The target was late lactation protein B from Metatheria.

Target sequence: MKVLFLTIALSLFSILQAQDSSSSEEQFEGTYFVKAIVTDSEFFEKNKPKALSPLTVTHLSNGDLEAKFTTNMNGICEEIKMKFEKTDKPGIFSTNDGSRQVLIEKTSVRDHWILFCEGELHGMQVRIAKLLGPHTDENPKAFQEFKKFVSLKRFNEEKINIPRQTETCIPEHV

Starting antibody Fv, numbered sequentially along each chain: VH: EVQLVESGGGLVQPGGSLRLSCAASGFSISNYFIHWVRQSPGKGLEWVARIDPDDDRTRYADSVKGRFTISADTSKNTAYLQMNSLRAEDTAIYYCSRALEPLLPGFAYWGQGTLVTVSS VL: DIQMTQSPILLSASVGDRVTITCRASQDIEDKLAWYQQRTNGSPRLLIYSADFLYSGVPSRFSGSRSGTDFTLTISSLQPEDIADYYCQQDNKLPLTFGAGTKVEIK

In silico complex, binder last:
């Protein structure tokens, strides 16, 4: 009887947590600007982009996410697609063939999200946090929530970068 | 473990055709550009072509445009190089390669190469 | 096309010597340069990416640097296993282009 009741309670708790996170991340769709970015990776700090293209997020039928952006690659504007594979943990996705995880966390501000990526790049631990928003306009409340997140994850708050919002290339095959 | 294995090289006469394969394992080719690079004594290392297997976008070196076709089959995790109208100067070891990360420069992964000899 | 001019073509040095190989790009390529080692009968092996980042598993005696369009691969203390051909490669614009190579030998 004790073991049965405990098993039921744990199952209900897991279901409730999964539903909340799944409902939250299901709203993560559309085009978002990178409003702020921070990393403690020496490689990404040196190669920190001055401007970032908007990210377009689409839900796939199996619960995975597809993120698209454009970038100049080898002198050619290319559309880059990244697949975020759903995991058993709500709001946590796997990418780069399992080498990195992405946590997608909703802020209290509508259509403002925090992406937290961590994992390994060639024996180096990498961690990146991004604040996403639906417009180029600043949102001080969302930015304050991002600063709290950055502090909780023990990033250096002084290394938060605000990328330019207007640099976008247009692919030849739109 | 990431691996690339080329096959399909051989001896062929000028004007002939040959199809190379690049079998990938340890990753999904749909997530990376796949490149062909060749190496010959006369020209050294020479980039040939690339493909994004997710949407079949391709790019070619001028020396092979119209004669070579890069393709991919994501269900087999394999890229291909169809070589038509072969010339003596196409004689080389052909490698397939992949970058370390989708957006990072440099080829971290190379196959062992497959030899193509164009001679009468 | 971006030409990659590599020098010297042949480099003879003794074990323990500091060895420097230079690669010049014909135009600005930012930091988009890689260095490769190729041993006899081997495939190219990535040493350095993004001009000065050491690839995992490459010995720390290898380093890269950039000054404008001039790029340098340095081996701080040459070892017998470093006998190989060395190539630079730009990744800034298609077609991707390689240097002609530097043969390194012990003597």
């Amino acid at each position: 009887m004790k073991v049965l009741f405990l098993t039921i309670a744990l199952s209900l708790f897991s279901i409730l947590q999964a539903q909340d996170s799944s409902s939250s991340e299901e709203q993560f769709e559309g085009t978002y600007f990178v409003k702020a970015i921070v990393t403690d990776s020496e490689f990404f700090e040196k190669n920190k982009p001055k401007a970032l293209s908007p990210l377009t997020v689409t839900h796939l039928s199996n619960g995975d996410l597809e993120a698209k952006f454009t970038t100049n690659m080898n002198g050619i504007c290319e559309e880059i697609k990244m697949k975020f594979e759903k995991t058993d943990k709500p709001g946590i996705f796997s990418t780069n063939d399992g080498s990195r995880q992405v946590l997608i966390e909703k802020t209290s501000v509508r259509d403002h999200w925090i992406l937290f990526c961590e994992g390994e790049l060639h024996g180096m631990q990498v961690r990146i946090a991004k604040l996403l928003g639906p417009h180029t306009d600043e949102n001080p409340k969302a930015f304050q929530e991002f600063k709290k997140f950055v502090s909780l994850k023990r990033f250096n708050e002084e290394k938060i970068n605000i990328p330019r919002q207007t640099e976008t290339c247009i692919p030849e095959h739109v | 473990e990431v691996q690339l294995v080329e096959s399909g090289g051989g001896l062929v006469q000028p004007g002939g055709s040959l199809r190379l394969s690049c079998a990938a394992s340890g990753f999904s080719i749909s997530n990376y550009f796949i490149h062909w690079v060749r190496q010959s004594p006369g020209k050294g290392l020479e980039w040939v072509a690339r493909i994004d297997p997710d949407d079949d976008r391709t790019r070619y070196a001028d020396s092979v445009k119209g004669r070579f076709t890069i393709s991919a089959d994501t269900s087999k995790n394999t890229a291909y190089l169809q070589m038509n109208s072969l010339r003596a100067e196409d004689t080389a070891i052909y490698y397939c390669s992949r970058a370390l990360e989708p957006l990072l420069p440099g080829f971290a992964y190379w196959g062992q190469g497959t030899l193509v000899t164009v001679s009468s | 096309d971006i030409q990659m001019t590599q020098s010297p073509i042949l480099l003879s040095a003794s074990v323990g010597d500091r060895v420097t190989i230079t690669c010049r790009a014909s135009q600005d390529i930012e930091d988009k340069l890689a260095w490769y080692q190729q041993r006899t009968n081997g495939s190219p092996r990535l040493l350095i990416y993004s001009a000065d980042f050491l690839y995992s598993g490459v010995p720390s005696r290898f380093s890269g640097s950039r000054s404008g369009t001039d790029f340098t691969l340095t081996i701080s203390s040459l070892q017998p296993e470093d006998i190989a051909d060395y190539y630079c490669q730009q990744d800034n614009k298609l077609p991707l282009t390689f240097g002609a190579g530097t043969k390194v030998e012990i003597k």

All structures were computer models, and the binding outcomes were predicted from them, not measured.

In trial 1, heavy-chain Phe33→Tyr + light-chain Leu94→Gln was predicted to leave binding essentially unchanged. The CDR-H1 ring stayed against target Met73 and exchanged Glu78 for Ile80. In CDR-L3, Gln94 lost side-chain packing on target Asn74 but kept the Ile76 contact and the backbone hydrogen bond to Asn74. The starting design remained the parent sequence.

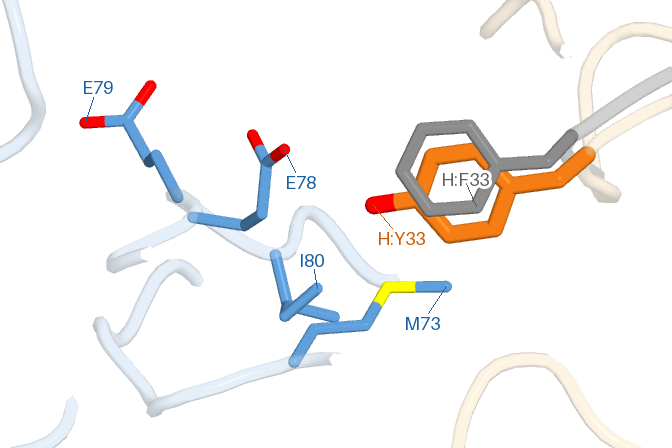
Heavy-chain Phe33→Tyr near target Met73, Glu78 and Ile80, with the old side chain gray, the new one orange and target residues blue. Only one of the repeated predictions is pictured each time, with dashes for its possible hydrogen bonds; the text goes by what most predictions agree on, which may be fewer bonds.

Trial 2, heavy-chain Glu101→Asp + light-chain Asn92→Tyr, was computed to be neutral and was not retained. Glu101 in CDR-H3 had formed a salt bridge with target Arg100, hydrogen-bonded to Asn96 and rested on Leu121, whereas the shorter Asp only grazed this area. Light-chain position 92 bonded to target Gly75 through backbone atoms, which either residue could supply.

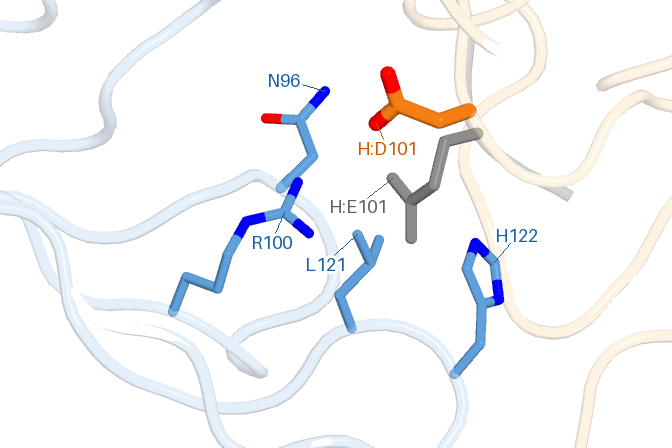
Heavy-chain Glu101→Asp with target Asn96, Arg100, Leu121 and His122.

Heavy-chain Leu100→Phe + light-chain Lys93→Gln, in trial 3, was expected to enhance affinity. Leu100 had packed against target His122 alone, while the broader aromatic ring covered Leu121 too. Light-chain Ser56 gained a hydrogen bond to target His122, and light-chain Asp91 lost one to Asn74. Position 93 remained peripheral, making Phe100 the likelier contributor, although it was not tested alone. Both mutations entered the parent sequence.

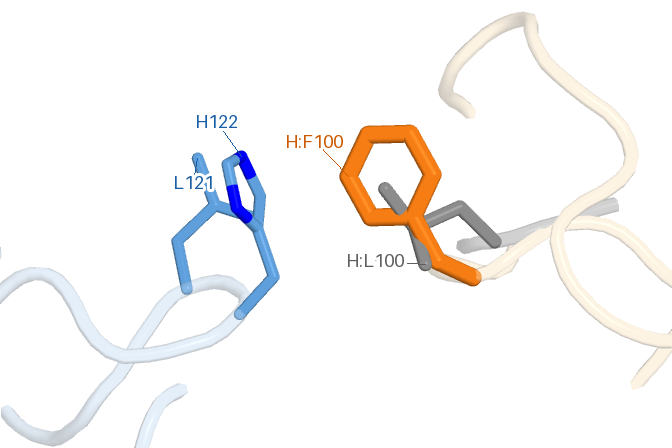
Heavy-chain Leu100→Phe with target Leu121 and His122.

Trial 4 introduced heavy-chain Glu101→Phe + light-chain Leu94→Tyr and was predicted to weaken binding greatly. The mutations replaced the acid paired with target Arg100 and the leucine lying against Asn74 and Ile76. Lost charge pairing or crowding by the rings could have been responsible, but the complex was modeled too uncertainly to assign new contacts. The pair was discarded.

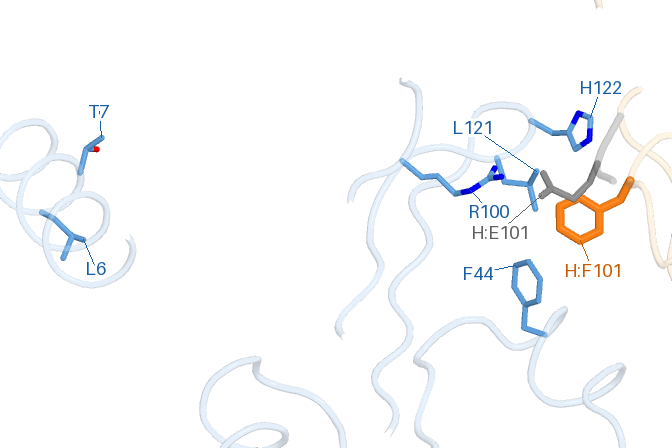
Heavy-chain Glu101→Phe with target Phe44, Arg100, Leu121 and His122.

In trial 5, light-chain Tyr49→Lys + Leu54→Ala was computed to be unfavorable and was dropped. The framework tyrosine had spanned target Phe43 and His122, hydrogen-bonding to the latter; lysine reached only Phe43. Ala54 gave up a marginal His122 contact, and light-chain Ser56 also disengaged from that histidine. The loss of several contacts around one target side chain plausibly explained the decline.

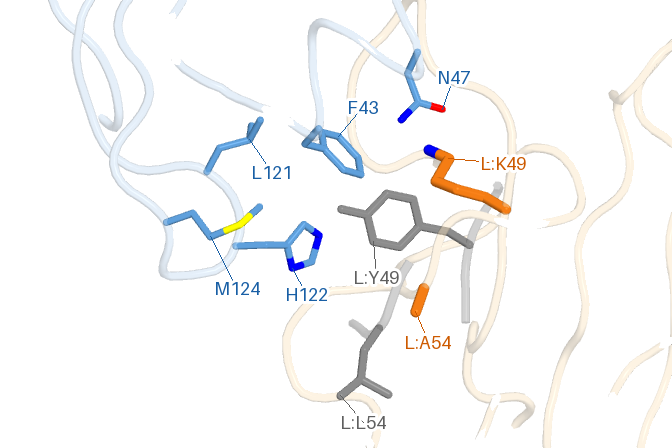
Light-chain Tyr49→Lys + Leu54→Ala with target Phe43, Asn47 and His122.

Heavy-chain Leu104→Asn + light-chain Phe53→Tyr was expected to reduce affinity in trial 6, so the parent sequence was kept. Leu104 had occupied a hydrophobic patch of target Phe43, Phe44 and Leu121, where the polar Asn found no stable contact. Tyr53 in CDR-L2 stayed on target Phe43 and Lys46, left Glu42 and gained a hydrogen bond to Asn47. That bond apparently did not compensate for the vacated patch.

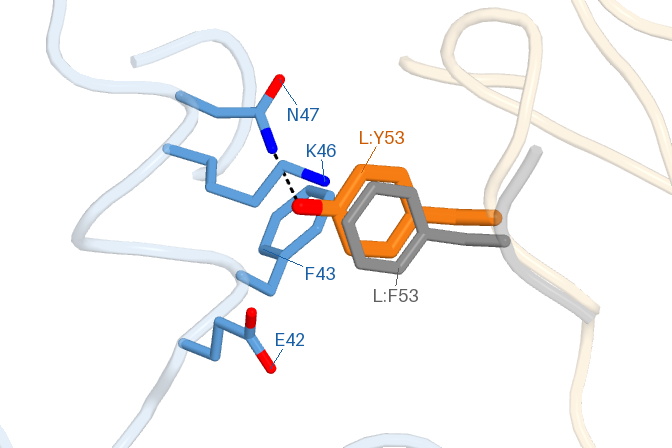
Light-chain Phe53→Tyr with target Glu42, Phe43, Lys46 and Asn47.

Trial 7 tested heavy-chain Glu101→Gly alone, which was predicted to weaken binding. Without the side chain, the salt bridge to target Arg100 and the packing on Leu121 disappeared, as did contacts from light-chain Tyr49 and Ser56 to His122. Gains elsewhere, including a salt bridge from light-chain Asp31 to target Lys46, did not suffice, and glycine was rejected. The acidic residue may have helped position the surrounding loops.

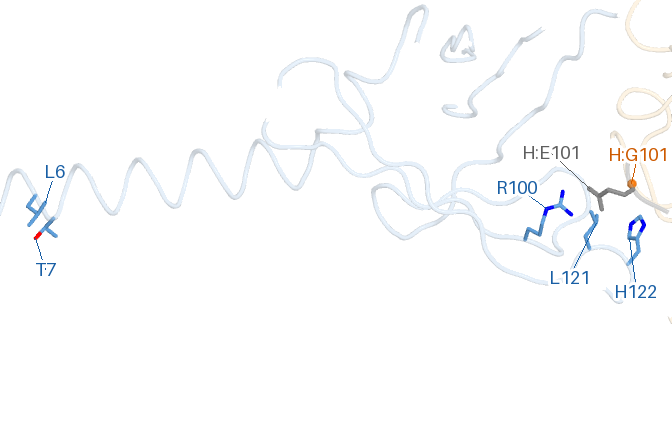
Heavy-chain Glu101→Gly with target Arg100, Leu121 and His122.

For trial 8, heavy-chain Glu101→Asp + Leu104→Phe was computed to be favorable. Unlike in trial 2, Asp101 preserved both the salt bridge to target Arg100 and the packing on Leu121. Phe104 relinquished Leu121 but lay against target Phe43 and Phe44, an aromatic environment likely to suit its ring. Light-chain Asp31 and Ser50 also engaged target Lys46. Neither mutation could be credited separately, and both joined the parent sequence.

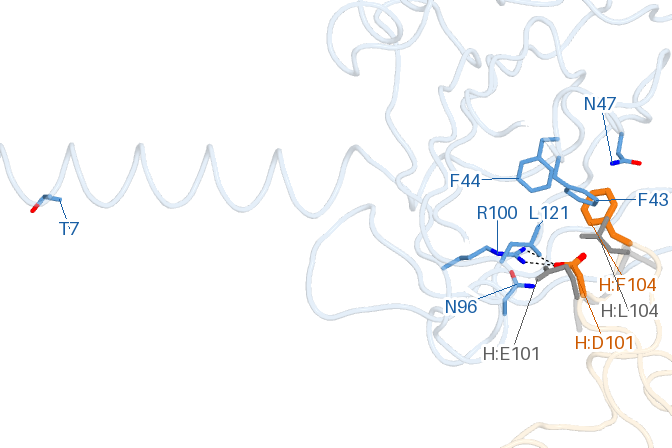
Heavy-chain Glu101→Asp + Leu104→Phe with target Phe43, Phe44, Arg100 and Leu121.

Trial 9 restored two starting residues through heavy-chain Phe100→Leu + light-chain Gln93→Lys, and was expected to reduce affinity. Leu100 kept target His122 and added a backbone hydrogen bond there, but no longer covered Leu121. Hydrogen bonds from heavy-chain Tyr32 to target Asp97 and light-chain Ser56 to His122 were lost. With position 93 still marginal, the result again suggested a preference for the ring, and Phe100 and Gln93 stayed.

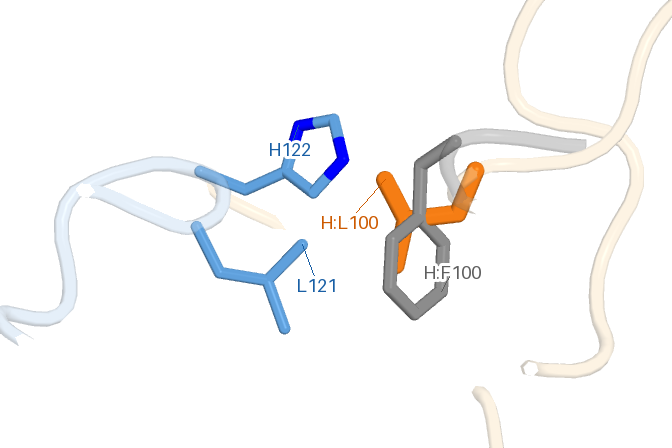
Heavy-chain Phe100→Leu with target Leu121 and His122.

In trial 10, heavy-chain Phe100→Ala + light-chain Phe53→Ile was predicted to weaken binding and was set aside. Ala100 touched target His122 but not Leu121. Ile53 retained target Phe43 while losing Glu42 and Lys46 on the same helix. Both smaller side chains thus covered less surface, which probably outweighed a new hydrogen bond from heavy-chain Asp101 to target Asn96.

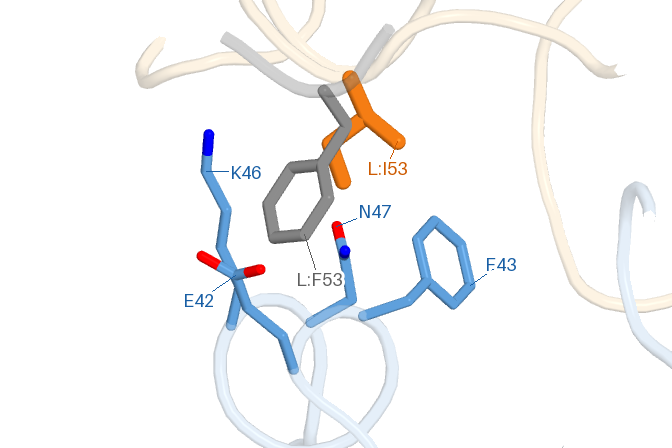
Light-chain Phe53→Ile with target Glu42, Phe43, Lys46 and Asn47.

Heavy-chain Phe100→Leu + Pro102→Gly, in trial 11, was computed to be strongly unfavorable and was not adopted. Both Leu100 and heavy-chain Asp101 lost contact with target Leu121. Pro102 had only brushed target Met73 and Asn96, so its direct contacts hardly explained a larger decline than in trial 9. Exchanging rigid proline for flexible glycine may have loosened CDR-H3.

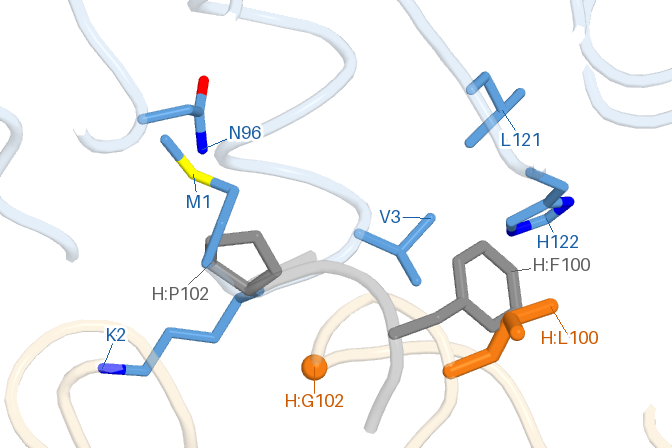
Heavy-chain Phe100→Leu + Pro102→Gly with target Asn96, Leu121 and His122.

Trial 12, heavy-chain Asp52→Tyr, was expected to enhance affinity. This CDR-H2 aspartate had made no lasting target contact. Tyrosine packed on target Ile80 and hydrogen-bonded to the Lys81 backbone, a combination suited to a nonpolar ring with a polar tip. Heavy-chain Arg57 gained packing on target Glu79, while heavy-chain Arg59 lost its salt bridge to Glu78. The improvement was attributable to this single mutation, which entered the parent sequence.

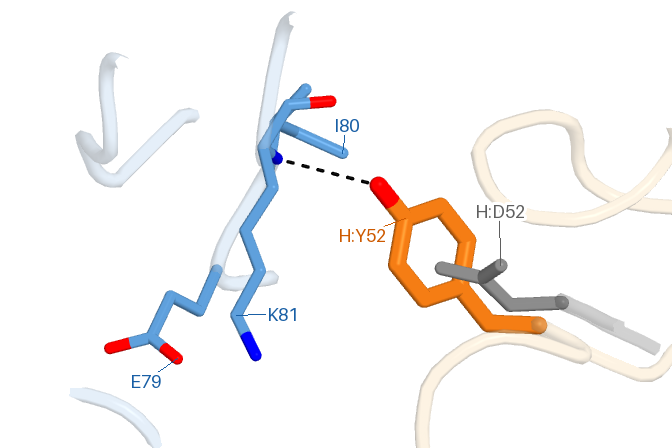
Heavy-chain Asp52→Tyr with target Glu79, Ile80 and Lys81.

In trial 13, heavy-chain Phe27→Leu + light-chain Asp52→Arg was predicted to have little effect on binding. Position 27 remained at the fringe, near target Asp97. The light-chain charge reversal traded a salt bridge with target Lys46 for one with Glu42, while placing like charges close together at Lys46. Gains and losses also occurred around target Lys81. These effects may have canceled, and neither mutation was kept.

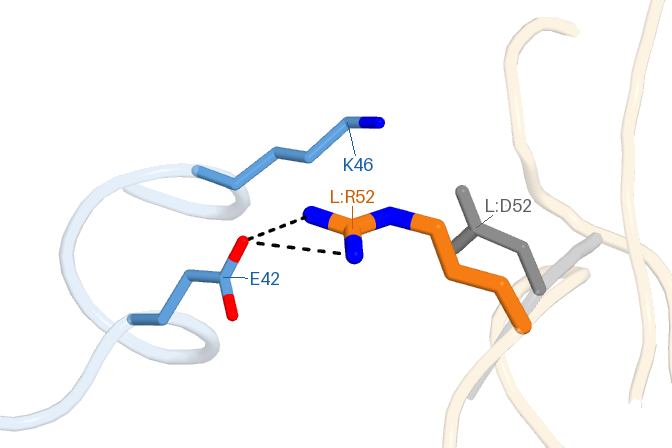
Light-chain Asp52→Arg with target Glu42 and Lys46.

Light-chain Lys32→Asn, in trial 14, was computed to be neutral and was not carried forward. The CDR-L1 lysine had scarcely reached target Asn72, and asparagine made no consistent contact, so there was probably little to lose.

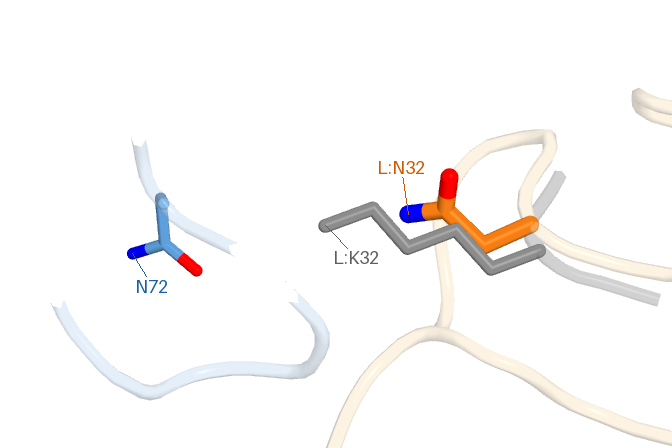
Light-chain Lys32→Asn with target Asn72.

Trial 15, heavy-chain Tyr32→Arg + Leu103→Val, was expected to leave affinity about the same. Arg32 replaced a hydrogen bond to target Asp97 with a salt bridge and also bonded to Asn96. The shorter Val103 kept target Phe69 but lost Ile80, and heavy-chain Asp101 lost Leu121. Added polar contacts may have offset the reduced packing. The parent sequence was unchanged.

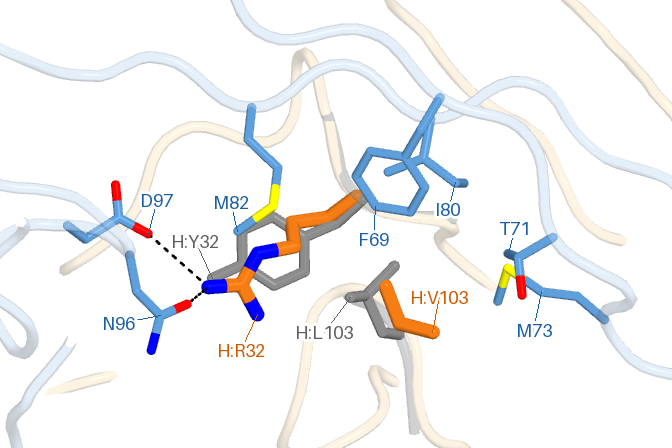
Heavy-chain Tyr32→Arg + Leu103→Val with target Phe69, Ile80, Asn96 and Asp97.

The best design overall came from trial 12 and carried heavy-chain Asp52→Tyr + Leu100→Phe + Glu101→Asp + Leu104→Phe with light-chain Lys93→Gln. It was predicted to bind far more strongly than the starting design, through a confidently modeled interface.

Final sequence: VH: EVQLVESGGGLVQPGGSLRLSCAASGFSISNYFIHWVRQSPGKGLEWVARIYPDDDRTRYADSVKGRFTISADTSKNTAYLQMNSLRAEDTAIYYCSRAFDPLFPGFAYWGQGTLVTVSS VL: DIQMTQSPILLSASVGDRVTITCRASQDIEDKLAWYQQRTNGSPRLLIYSADFLYSGVPSRFSGSRSGTDFTLTISSLQPEDIADYYCQQDNQLPLTFGAGTKVEIK

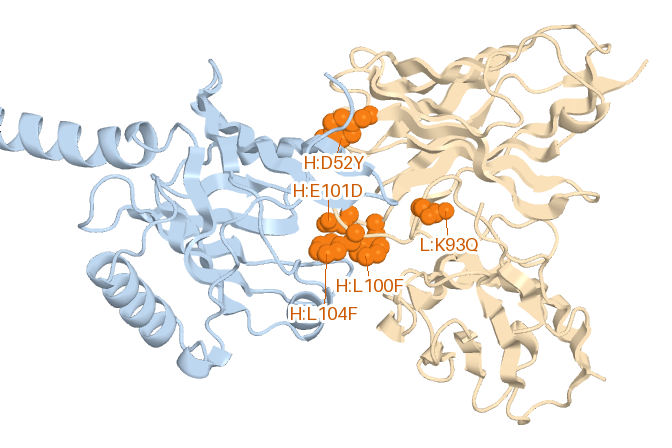
The final complex, with the target pale blue, the binder pale orange and side chains differing from the start as orange spheres.

Overall, the predictions favored aromatic coverage of the target's nonpolar patches: heavy-chain Phe100 on Leu121 and His122, Phe104 on Phe43 and Phe44, and Tyr52 on Ile80, with a hydrogen bond to the Lys81 backbone. They also favored an acid at heavy-chain 101 facing target Arg100, and keeping light-chain Tyr49 and Phe53 against target Phe43. Heavy-chain Arg50 and Arg57 paired with target Glu78, and the CDR-L3 backbone held Asn74 and Gly75, although these interactions were never removed to test their worth.

The predictions disfavored variants with smaller residues at heavy-chain 100, Gly or Phe at 101, Gly at 102 or Asn at 104, and those with Lys at light-chain 49 or Ile at 53. Of these, only Gly101 was tested alone. Variants altering heavy-chain 27 or light-chain 32 and 52 offered no predicted gain.